Scientist: The target is a tRNA nuclease CdiA C-terminal domain-containing protein from Adlercreutzia, and the binder is an antibody Fv.

Target: MKSKGVIIIEPGVDVWPHEERTAEALAASGMTVRFLRRQEGDHIRTPDVVVDGERWEMKSPQSSDMDKVRKTLRSALGQSRNIIFDSRRIKGVPDFKIERELRKQAEAIRQIRRLVFVNKKREVIDIK

Starting design: VH: QVQLVQSGAEVKKPGSSVKVSCRASGGTFSVYVISWVRQAPGQGLEWMGGILPELGLPHYAQKFQGRVTITADASTSTAYMELSSLRSEDTAVYYCARSRDESDIIYFLRGLYFDYWGQGTLVTVSS VL: AIRMTQSPSSVSASVGDRVTITCRASQSIGKYVAWYQQKPGKAPKLLIYSASNLHSGVPSRFSGSGSGTDFTLTISSLQPEDFATYYCQQTWSSPPTFGPGTKVDIK

Co-folded model of the target and the binder:
């Protein structure tokens, strides 16, 4: 029997709707996703995210410009070497193009330790 | 079908502890939050805490932090609630309840609503 | 913790009446509300979850509505078996908290 995925939102943590949708896809694949109160800095843009015991950075960009994928990944590296990229807010670009670009950038950017792609069909794909 | 069966009524003295059991049957135990909710005579409902048995992860309402211990034994599909340092105002019916239905995702600490309830255990604290 | 209030505290109504019970949260909680029915000496029974979704086996005369801070449970045609106390509960965050209850008496 497959273990159900779990979403844990610690008290007082604000989670954006798009972050919650990303977490739902990850949990549906059997992962445990924790949203933690940010401990450092005063920036409240995103909570700290832990997936299966490791810190991850979630990105859900809206731009349909594939040239911006590299920028998004490099911005995520400022927070974690483990990156979740969700395409569900990218309109007008099919997932196969986005996946291809993610695989290209994952090879080019050695600092990325892990890259997980959540596509428009809510599938969770290990890129790196 | 899911059933929650609780241990029988208890009479306790102030300062003692009580441990109430809740055995689940007819469904998967370890992947659902099991909560404890009490109701003093003539009063409303008060959540005390809950546990996600698969993770062994309890959470307690602030009011009961330090006095309540919630545990689960997945091998027997049984949850336990122990309340210590009992006072007369702890006289209540104690319910166990299962939260969330058969979805593929468990929300812990959000979306806790209780679809199945035990029959309740009356705990009377008197000298 | 999020405080829940209910109105009215009690109501007397006749069989066939439409009964409306309201619940208010101390902050916005989206649609994260459940409603329960409790008869004397019995455990609560879930009626409504997510503000408007009818739980399996609950008669269709029960309905729920609302979002944000204000929520309503409606019994469209009161039956003798609906004599009970009704509780709302926020499901938004821990600790889940209940309203004080609304007692429905049949005239």
């Amino acid at each position: 029997m497959k273990s159900k995925g779990v979403i844990i939102i610690e008290p007082g943590v604000d989670v954006w709707p798009h972050e919650e949708r990303t977490a739902e896809a990850l949990a549906a694949s059997g992962m445990t996703v924790r949203f933690l109160r940010r401990q450092e800095g005063d920036h409240i843009r995103t909570p700290d995210v832990v997936v299966d015991g490791e810190r991850w950075e979630m990105k859900s960009p809206q731009s349909s410009d594939m040239d911006k994928v590299r920028k998004t990944l490099r911005s995520a590296l400022g927070q974690s070497r483990n990156i979740i990229f969700d395409s569900r807010r990218i309109k007008g670009v099919p997932d196969f193009k986005i996946e291809r670009e993610l695989r290209k950038q994952a090879e080019a950017i050695r600092q990325i330790r892990r890259l997980v792609f959540v596509n428009k069909k809510r599938e969770v794909i290990d890129i790196k | 079908q899911v059933q929650l069966v609780q241990s029988g009524a208890e009479v306790k003295k102030p300062g003692s502890s009580v441990k109430v059991s809740c055995r689940a049957s007819g469904g998967t135990f370890s992947v659902y939050v099991i909560s404890w909710v009490r109701q003093a005579p003539g009063q409303g409902l008060e959540w005390m805490g809950g546990i996600l048995p698969e993770l062994g992860l309890p959470h307690y309402a602030q009011k009961f932090q330090g006095r309540v211990t919630i545990t689960a034994d997945a091998s027997t599909s049984t949850a336990y609630m122990e309340l210590s340092s009992l006072r007369s105002e702890d006289t209540a019916v104690y319910y166990c309840a299962r939260s969330r239905d058969e979805s593929d995702i468990i929300y812990f600490l959000r979306g806790l609503y209780f679809d199945y309830w035990g029959q309740g255990t009356l705990v009377t604290v008197s000298s | 913790a999020i405080r829940m209030t209910q109105s009215p505290s009690s109501v007397s109504a006749s069989v066939g009446d439409r009964v409306t019970i309201t619940c208010r949260a101390s902050q916005s909680i989206g649609k994260y509300v459940a409603w329960y029915q409790q008869k004397p000496g019995k455990a609560p029974k879930l009626l409504i979850y997510s503000a408007s979704n009818l739980h399996s086996g609950v008669p269709s005369r029960f309905s729920g509505s609302g979002s944000g801070t204000d929520f309503t449970l409606t019994i469209s045609s009161l039956q003798p078996e609906d004599f009970a106390t009704y509780y709302c509960q926020q499901t938004w965050s821990s600790p889940p908290t209940f309203g004080p209850g609304t007692k429905v008496d049949i005239k």

How does this antibody sit on the target?

Colleague: It has no reliably predicted position, so its contacts are uncertain. Structures and outcomes alike come from computer prediction, with nothing measured in a lab. Residues are numbered sequentially along each chain, not by an antibody scheme. Each variant is compared with the baseline, the best design so far.

Scientist: What happens with heavy-chain Glu102→Leu and Ile106→Lys?

Colleague: They give a predicted loss. Both lie in CDR-H3, the third heavy-chain binding loop, which sheds a negative charge and acquires a positive one. The antibody's placement is uncertain before and after, so contacts cannot explain the result.

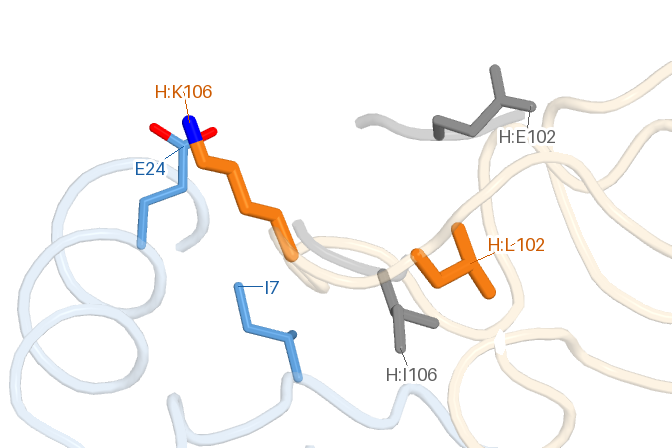
Heavy-chain Glu102→Leu and Ile106→Lys near target Ile7 and Glu24, with the old binder laid onto the new pose, old side chains gray, new ones orange and target residues blue. The close-ups each come from a single predicted structure, whose polar contacts are dashed; a bond that most other predictions lack is treated as absent in the text.

Scientist: And heavy-chain Tyr107→Lys alone?

Colleague: That is predicted to destabilize the complex. A flexible, charged side chain replaces an aromatic one in CDR-H3. The ring or its hydroxyl may be useful, though neither structure is dependable enough to show how.

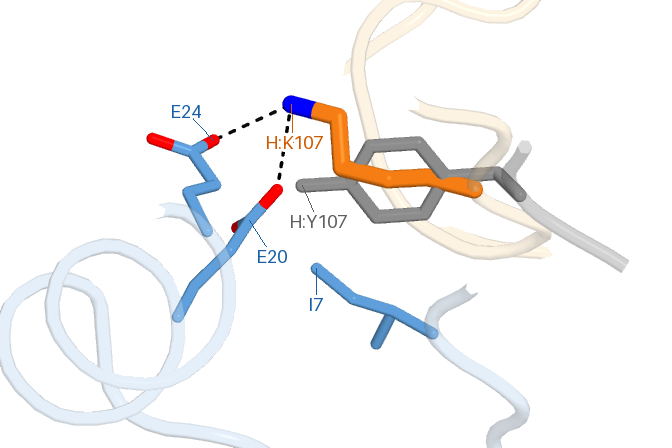
Heavy-chain Tyr107→Lys with target Ile7, Glu20 and Glu24.

Scientist: What about heavy-chain Leu52→Lys with Ile105→Trp?

Colleague: The pair is a predicted loss. It puts a charge in CDR-H2 and a bulky ring in CDR-H3, but there is still no trustworthy binding position, and the two effects cannot be separated.

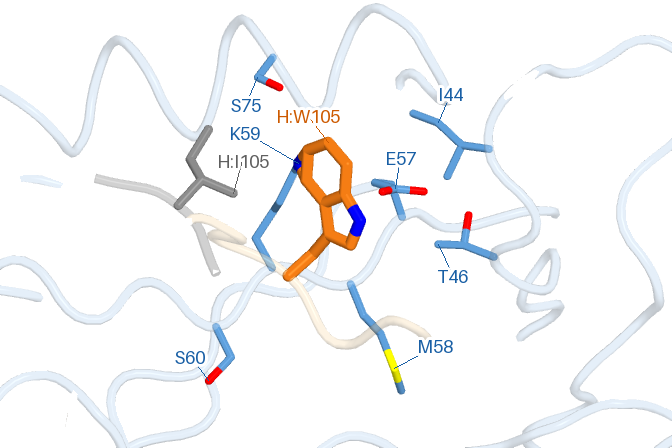
Heavy-chain Ile105→Trp near target Ile44, Glu57 and Lys59, with the old binder laid onto the new pose.

Scientist: How do heavy-chain Ser103→Glu and Ile106→Trp fare?

Colleague: They are predicted to destabilize the complex. CDR-H3 becomes more acidic and bulkier, and with its placement unresolved, the cause stays open.

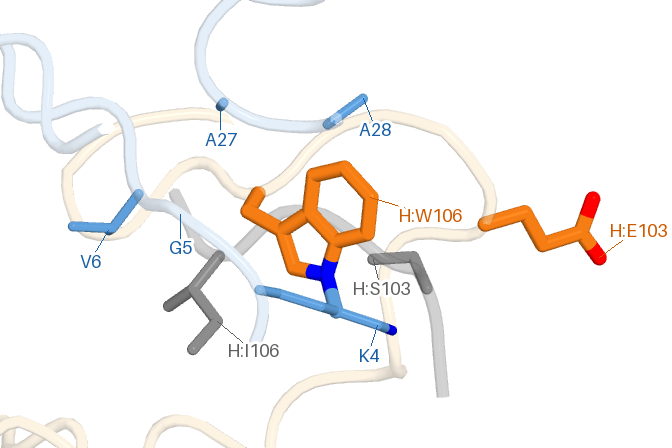
Heavy-chain Ser103→Glu and Ile106→Trp with target Lys4, Gly5, Val6, Ala27 and Ala28.

Scientist: Suppose the mutations are heavy-chain Asp101→Asn and Tyr107→Thr?

Colleague: A predicted loss follows. One removes a CDR-H3 charge while keeping the shape, and the other removes the aromatic ring. Either could be responsible, and there are no reliable contacts to consult.

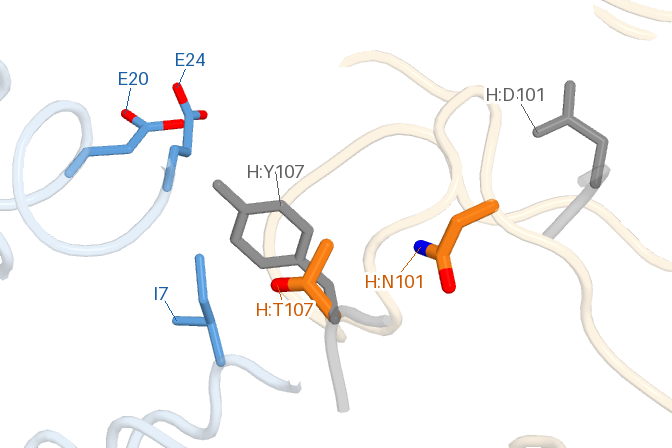
Heavy-chain Asp101→Asn and Tyr107→Thr with target Ile7, Glu20 and Glu24.

Scientist: What does heavy-chain Arg110→Leu do?

Colleague: It is predicted to destabilize the complex. Since the mutation stands alone, a long, positive side chain may suit this CDR-H3 position better than a hydrophobic one, although the docking remains uncertain.

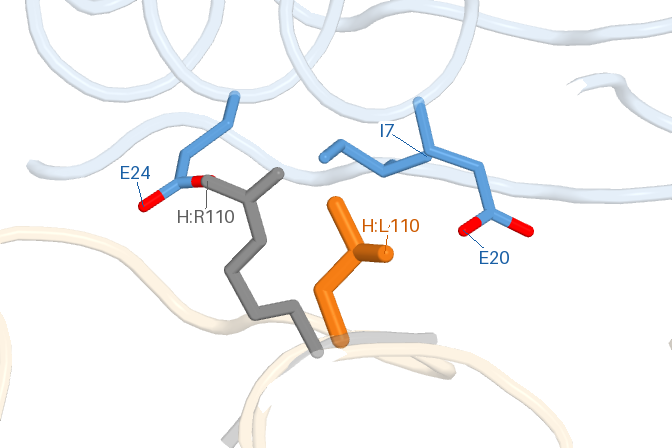
Heavy-chain Arg110→Leu near target Ile7, Glu20 and Glu24, with the old binder laid onto the new pose.

Scientist: And heavy-chain Thr28→Ser with Tyr107→Leu?

Colleague: That variant is a predicted loss, so the starting design remains the baseline. CDR-H1 gives up a methyl group, and CDR-H3 trades tyrosine for a purely hydrophobic side chain. Perhaps hydrophobicity alone is insufficient there, but the paired mutations and unsettled placement make that a guess.

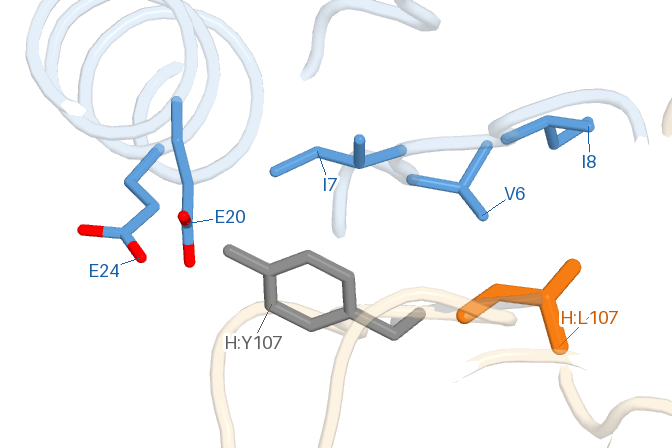
Heavy-chain Tyr107→Leu with target Val6, Ile7, Ile8, Glu20 and Glu24.

Scientist: What comes of heavy-chain Ile106→Leu with light-chain Gly30→Arg?

Colleague: A large predicted gain, and both enter the baseline. The antibody now has a well-defined position, with the backbone of heavy-chain Leu106 hydrogen-bonding to the backbone of target Gly5 and Ile7, much as neighboring strands pair in a sheet. Light-chain Arg30, in CDR-L1, makes no consistent contact. Backbone bonds do not require leucine, so the contacts leave unclear which mutation matters.

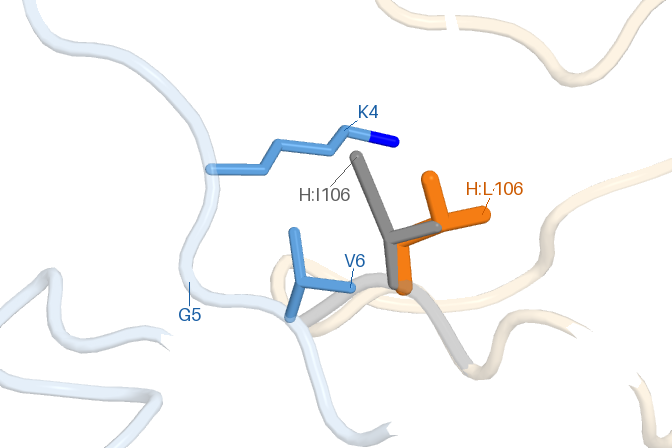
Heavy-chain Ile106→Leu with target Lys4, Gly5 and Val6.

Scientist: From there, what about heavy-chain Ile105→Val and the reversal Leu106→Ile?

Colleague: Together they are predicted to stabilize the complex, and both are kept. The smaller heavy-chain Val105 still rests against target helix residues Glu24, Ala27 and Ala28, though it loses contact with target Ile7 here. Heavy-chain Ile106 retains the backbone bonds and adds packing against target Lys4 and Val6. Elsewhere, heavy-chain Asp104 gains a salt bridge to target Arg122, and heavy-chain Tyr107 settles against target Glu24.

Isoleucine branches close to the backbone and favors extended strands, which may help. Evidently leucine is not needed to hold this arrangement.

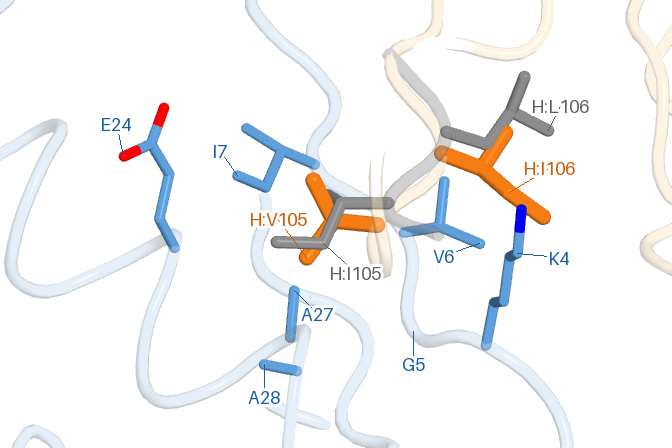
Heavy-chain Ile105→Val and Leu106→Ile with target Lys4, Val6, Ile7, Glu24, Ala27 and Ala28.

Scientist: How does heavy-chain Leu112→Glu compare?

Colleague: It brings a predicted gain and joins the baseline. Neither side chain at this CDR-H3 position touches the target consistently, so direct contacts do not explain it. An effect on loop shape or overall charge is possible.

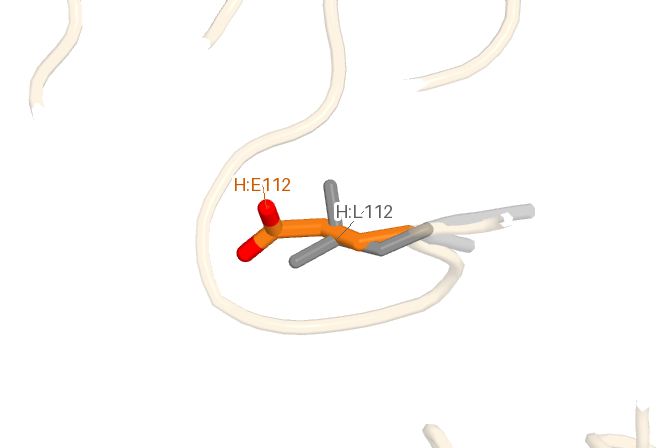
Heavy-chain Leu112→Glu, with no target residue close enough to draw.

Scientist: What happens with heavy-chain Ser103→Ala and Phe108→His?

Colleague: They are predicted to destabilize the complex greatly, and neither is kept. In the baseline, heavy-chain Ser103 only grazes target Lys4, while heavy-chain Phe108 pairs its backbone with target Ile7 and Ile9. The variant can no longer be placed reliably. Histidine could make the same backbone bonds, so the larger, nonpolar phenyl ring may help hold the loop in position, though the serine mutation could also contribute.

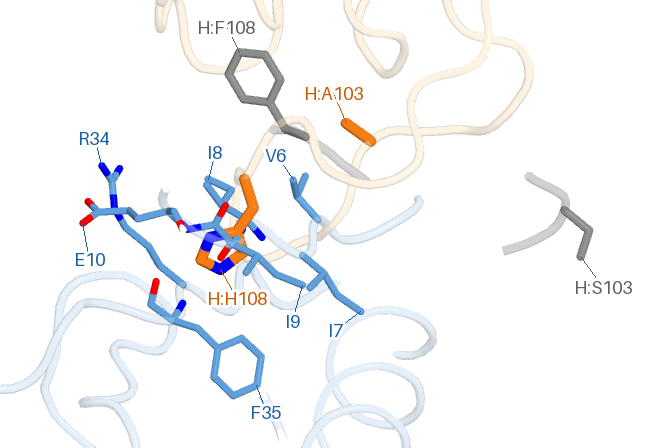
Heavy-chain Ser103→Ala and Phe108→His near target Ile7, Ile8, Ile9 and Arg34, with the variant laid onto the earlier design's pose.

Scientist: And heavy-chain Glu54→Arg and Leu109→Gly, together with light-chain Ser94→Thr?

Colleague: That combination is a predicted gain and becomes the baseline. In CDR-H2, heavy-chain Glu54 only brushes target Ser3 and Lys4, whereas arginine donates a hydrogen bond to that lysine's backbone. In CDR-H3, heavy-chain Gly109 gives up leucine's packing against target Ile8 and just reaches target Ile9, while heavy-chain Leu57 takes over the Ile8 contact. In CDR-L3, light-chain Thr94, with its extra methyl group, turns a glancing contact with target Pro11 into packing.

Some contacts disappear: the salt bridges from heavy-chain Asp104 to target Arg122 and from light-chain Arg30 to target Asp14, both present in the previous baseline. Heavy-chain Arg110 trades a hydrogen bond to the backbone of target Val13 for a salt bridge with target Glu20. No single mutation can take the credit.

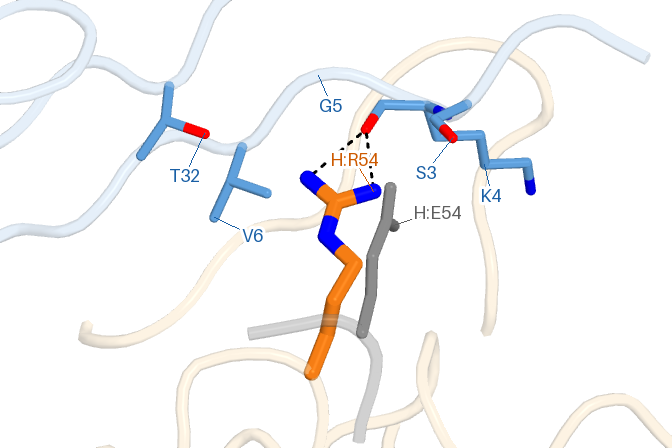
Heavy-chain Glu54→Arg with target Ser3, Lys4, Gly5, Val6 and Thr32.

Scientist: What do heavy-chain Asp101→Gly and Phe108→Glu do?

Colleague: The predicted loss is large, so the baseline stands. Beforehand, heavy-chain Asp101 forms a salt bridge with target Lys4, and heavy-chain Phe108 makes its backbone bonds to target Ile7 and Ile9. Afterward, the binding position is uncertain. Glycine cannot form the bridge and may loosen the loop, while glutamate would put a charge beside a hydrophobic strand. Either could account for the loss.

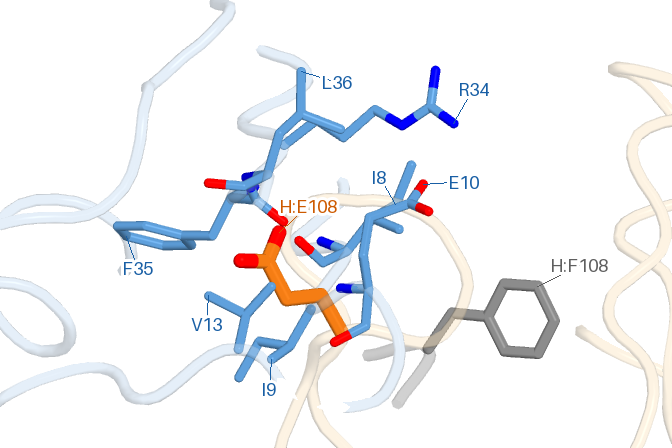
Heavy-chain Phe108→Glu near target Ile8, Ile9, Glu10 and Arg34, with the variant laid onto the earlier design's pose.

Scientist: How about heavy-chain Leu52→Phe with Arg110→Lys?

Colleague: Predicted stability is essentially unchanged, and the baseline stays. Heavy-chain Phe52 lies against target Val6, as leucine does. Heavy-chain Lys110 keeps the contact with target Ile9 but packs against target Glu20 instead of forming a salt bridge, and it hydrogen-bonds to the backbone of target Val15. The bridge from heavy-chain Asp104 to target Arg122 returns. Both mutations preserve the general chemistry, so they may be tolerated, or their effects may cancel.

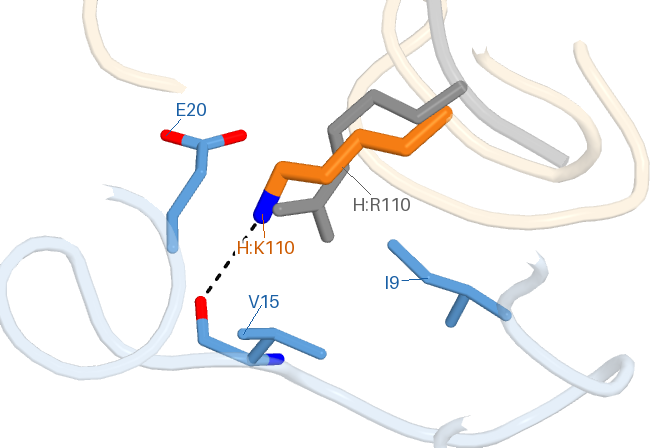
Heavy-chain Arg110→Lys with target Ile9, Val15 and Glu20.

Scientist: Which design is best overall?

Colleague: The one carrying heavy-chain Glu54→Arg, Ile105→Val, Leu109→Gly and Leu112→Glu, plus light-chain Gly30→Arg and Ser94→Thr. It is a large predicted gain over the start, with a confidently modelled interface.

Final design: VH: QVQLVQSGAEVKKPGSSVKVSCRASGGTFSVYVISWVRQAPGQGLEWMGGILPRLGLPHYAQKFQGRVTITADASTSTAYMELSSLRSEDTAVYYCARSRDESDVIYFGRGEYFDYWGQGTLVTVSS VL: AIRMTQSPSSVSASVGDRVTITCRASQSIRKYVAWYQQKPGKAPKLLIYSASNLHSGVPSRFSGSGSGTDFTLTISSLQPEDFATYYCQQTWSTPPTFGPGTKVDIK

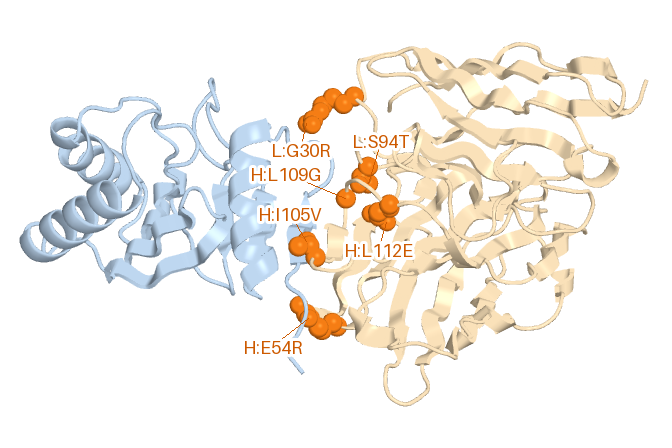
The whole final complex, with the target pale blue, the binder pale orange and side chains that differ from the start as orange spheres.

Scientist: So what does this target want from a binder?

Colleague: The predictions favor a CDR-H3 that runs alongside the target strand, with heavy-chain Ile106 and Phe108 making backbone bonds to target Gly5, Ile7 and Ile9. Hydrophobic side chains surround that pairing: heavy-chain Val105 meets target Ile7, Ala27 and Ala28 in the final design, and heavy-chain Leu52 and Leu57 cover target Val6 and Ile8. Heavy-chain His59 and light-chain Thr94 rest against target Pro11.

Polar partners complete the modelled fit. Target Glu20 takes a salt bridge from heavy-chain Arg110 and hydrogen bonds from light-chain Tyr32 and heavy-chain Tyr107, the latter also bonding to target Glu24. Target Lys4 pairs its charge with heavy-chain Asp101 and its backbone with heavy-chain Arg54.

On the heavy chain, the predictions favor keeping tyrosine at 107, a positive side chain at 110 and probably an acid at 101. They argue against polar or charged replacements for heavy-chain Phe108, with the caution that both large predicted losses there involve a second mutation.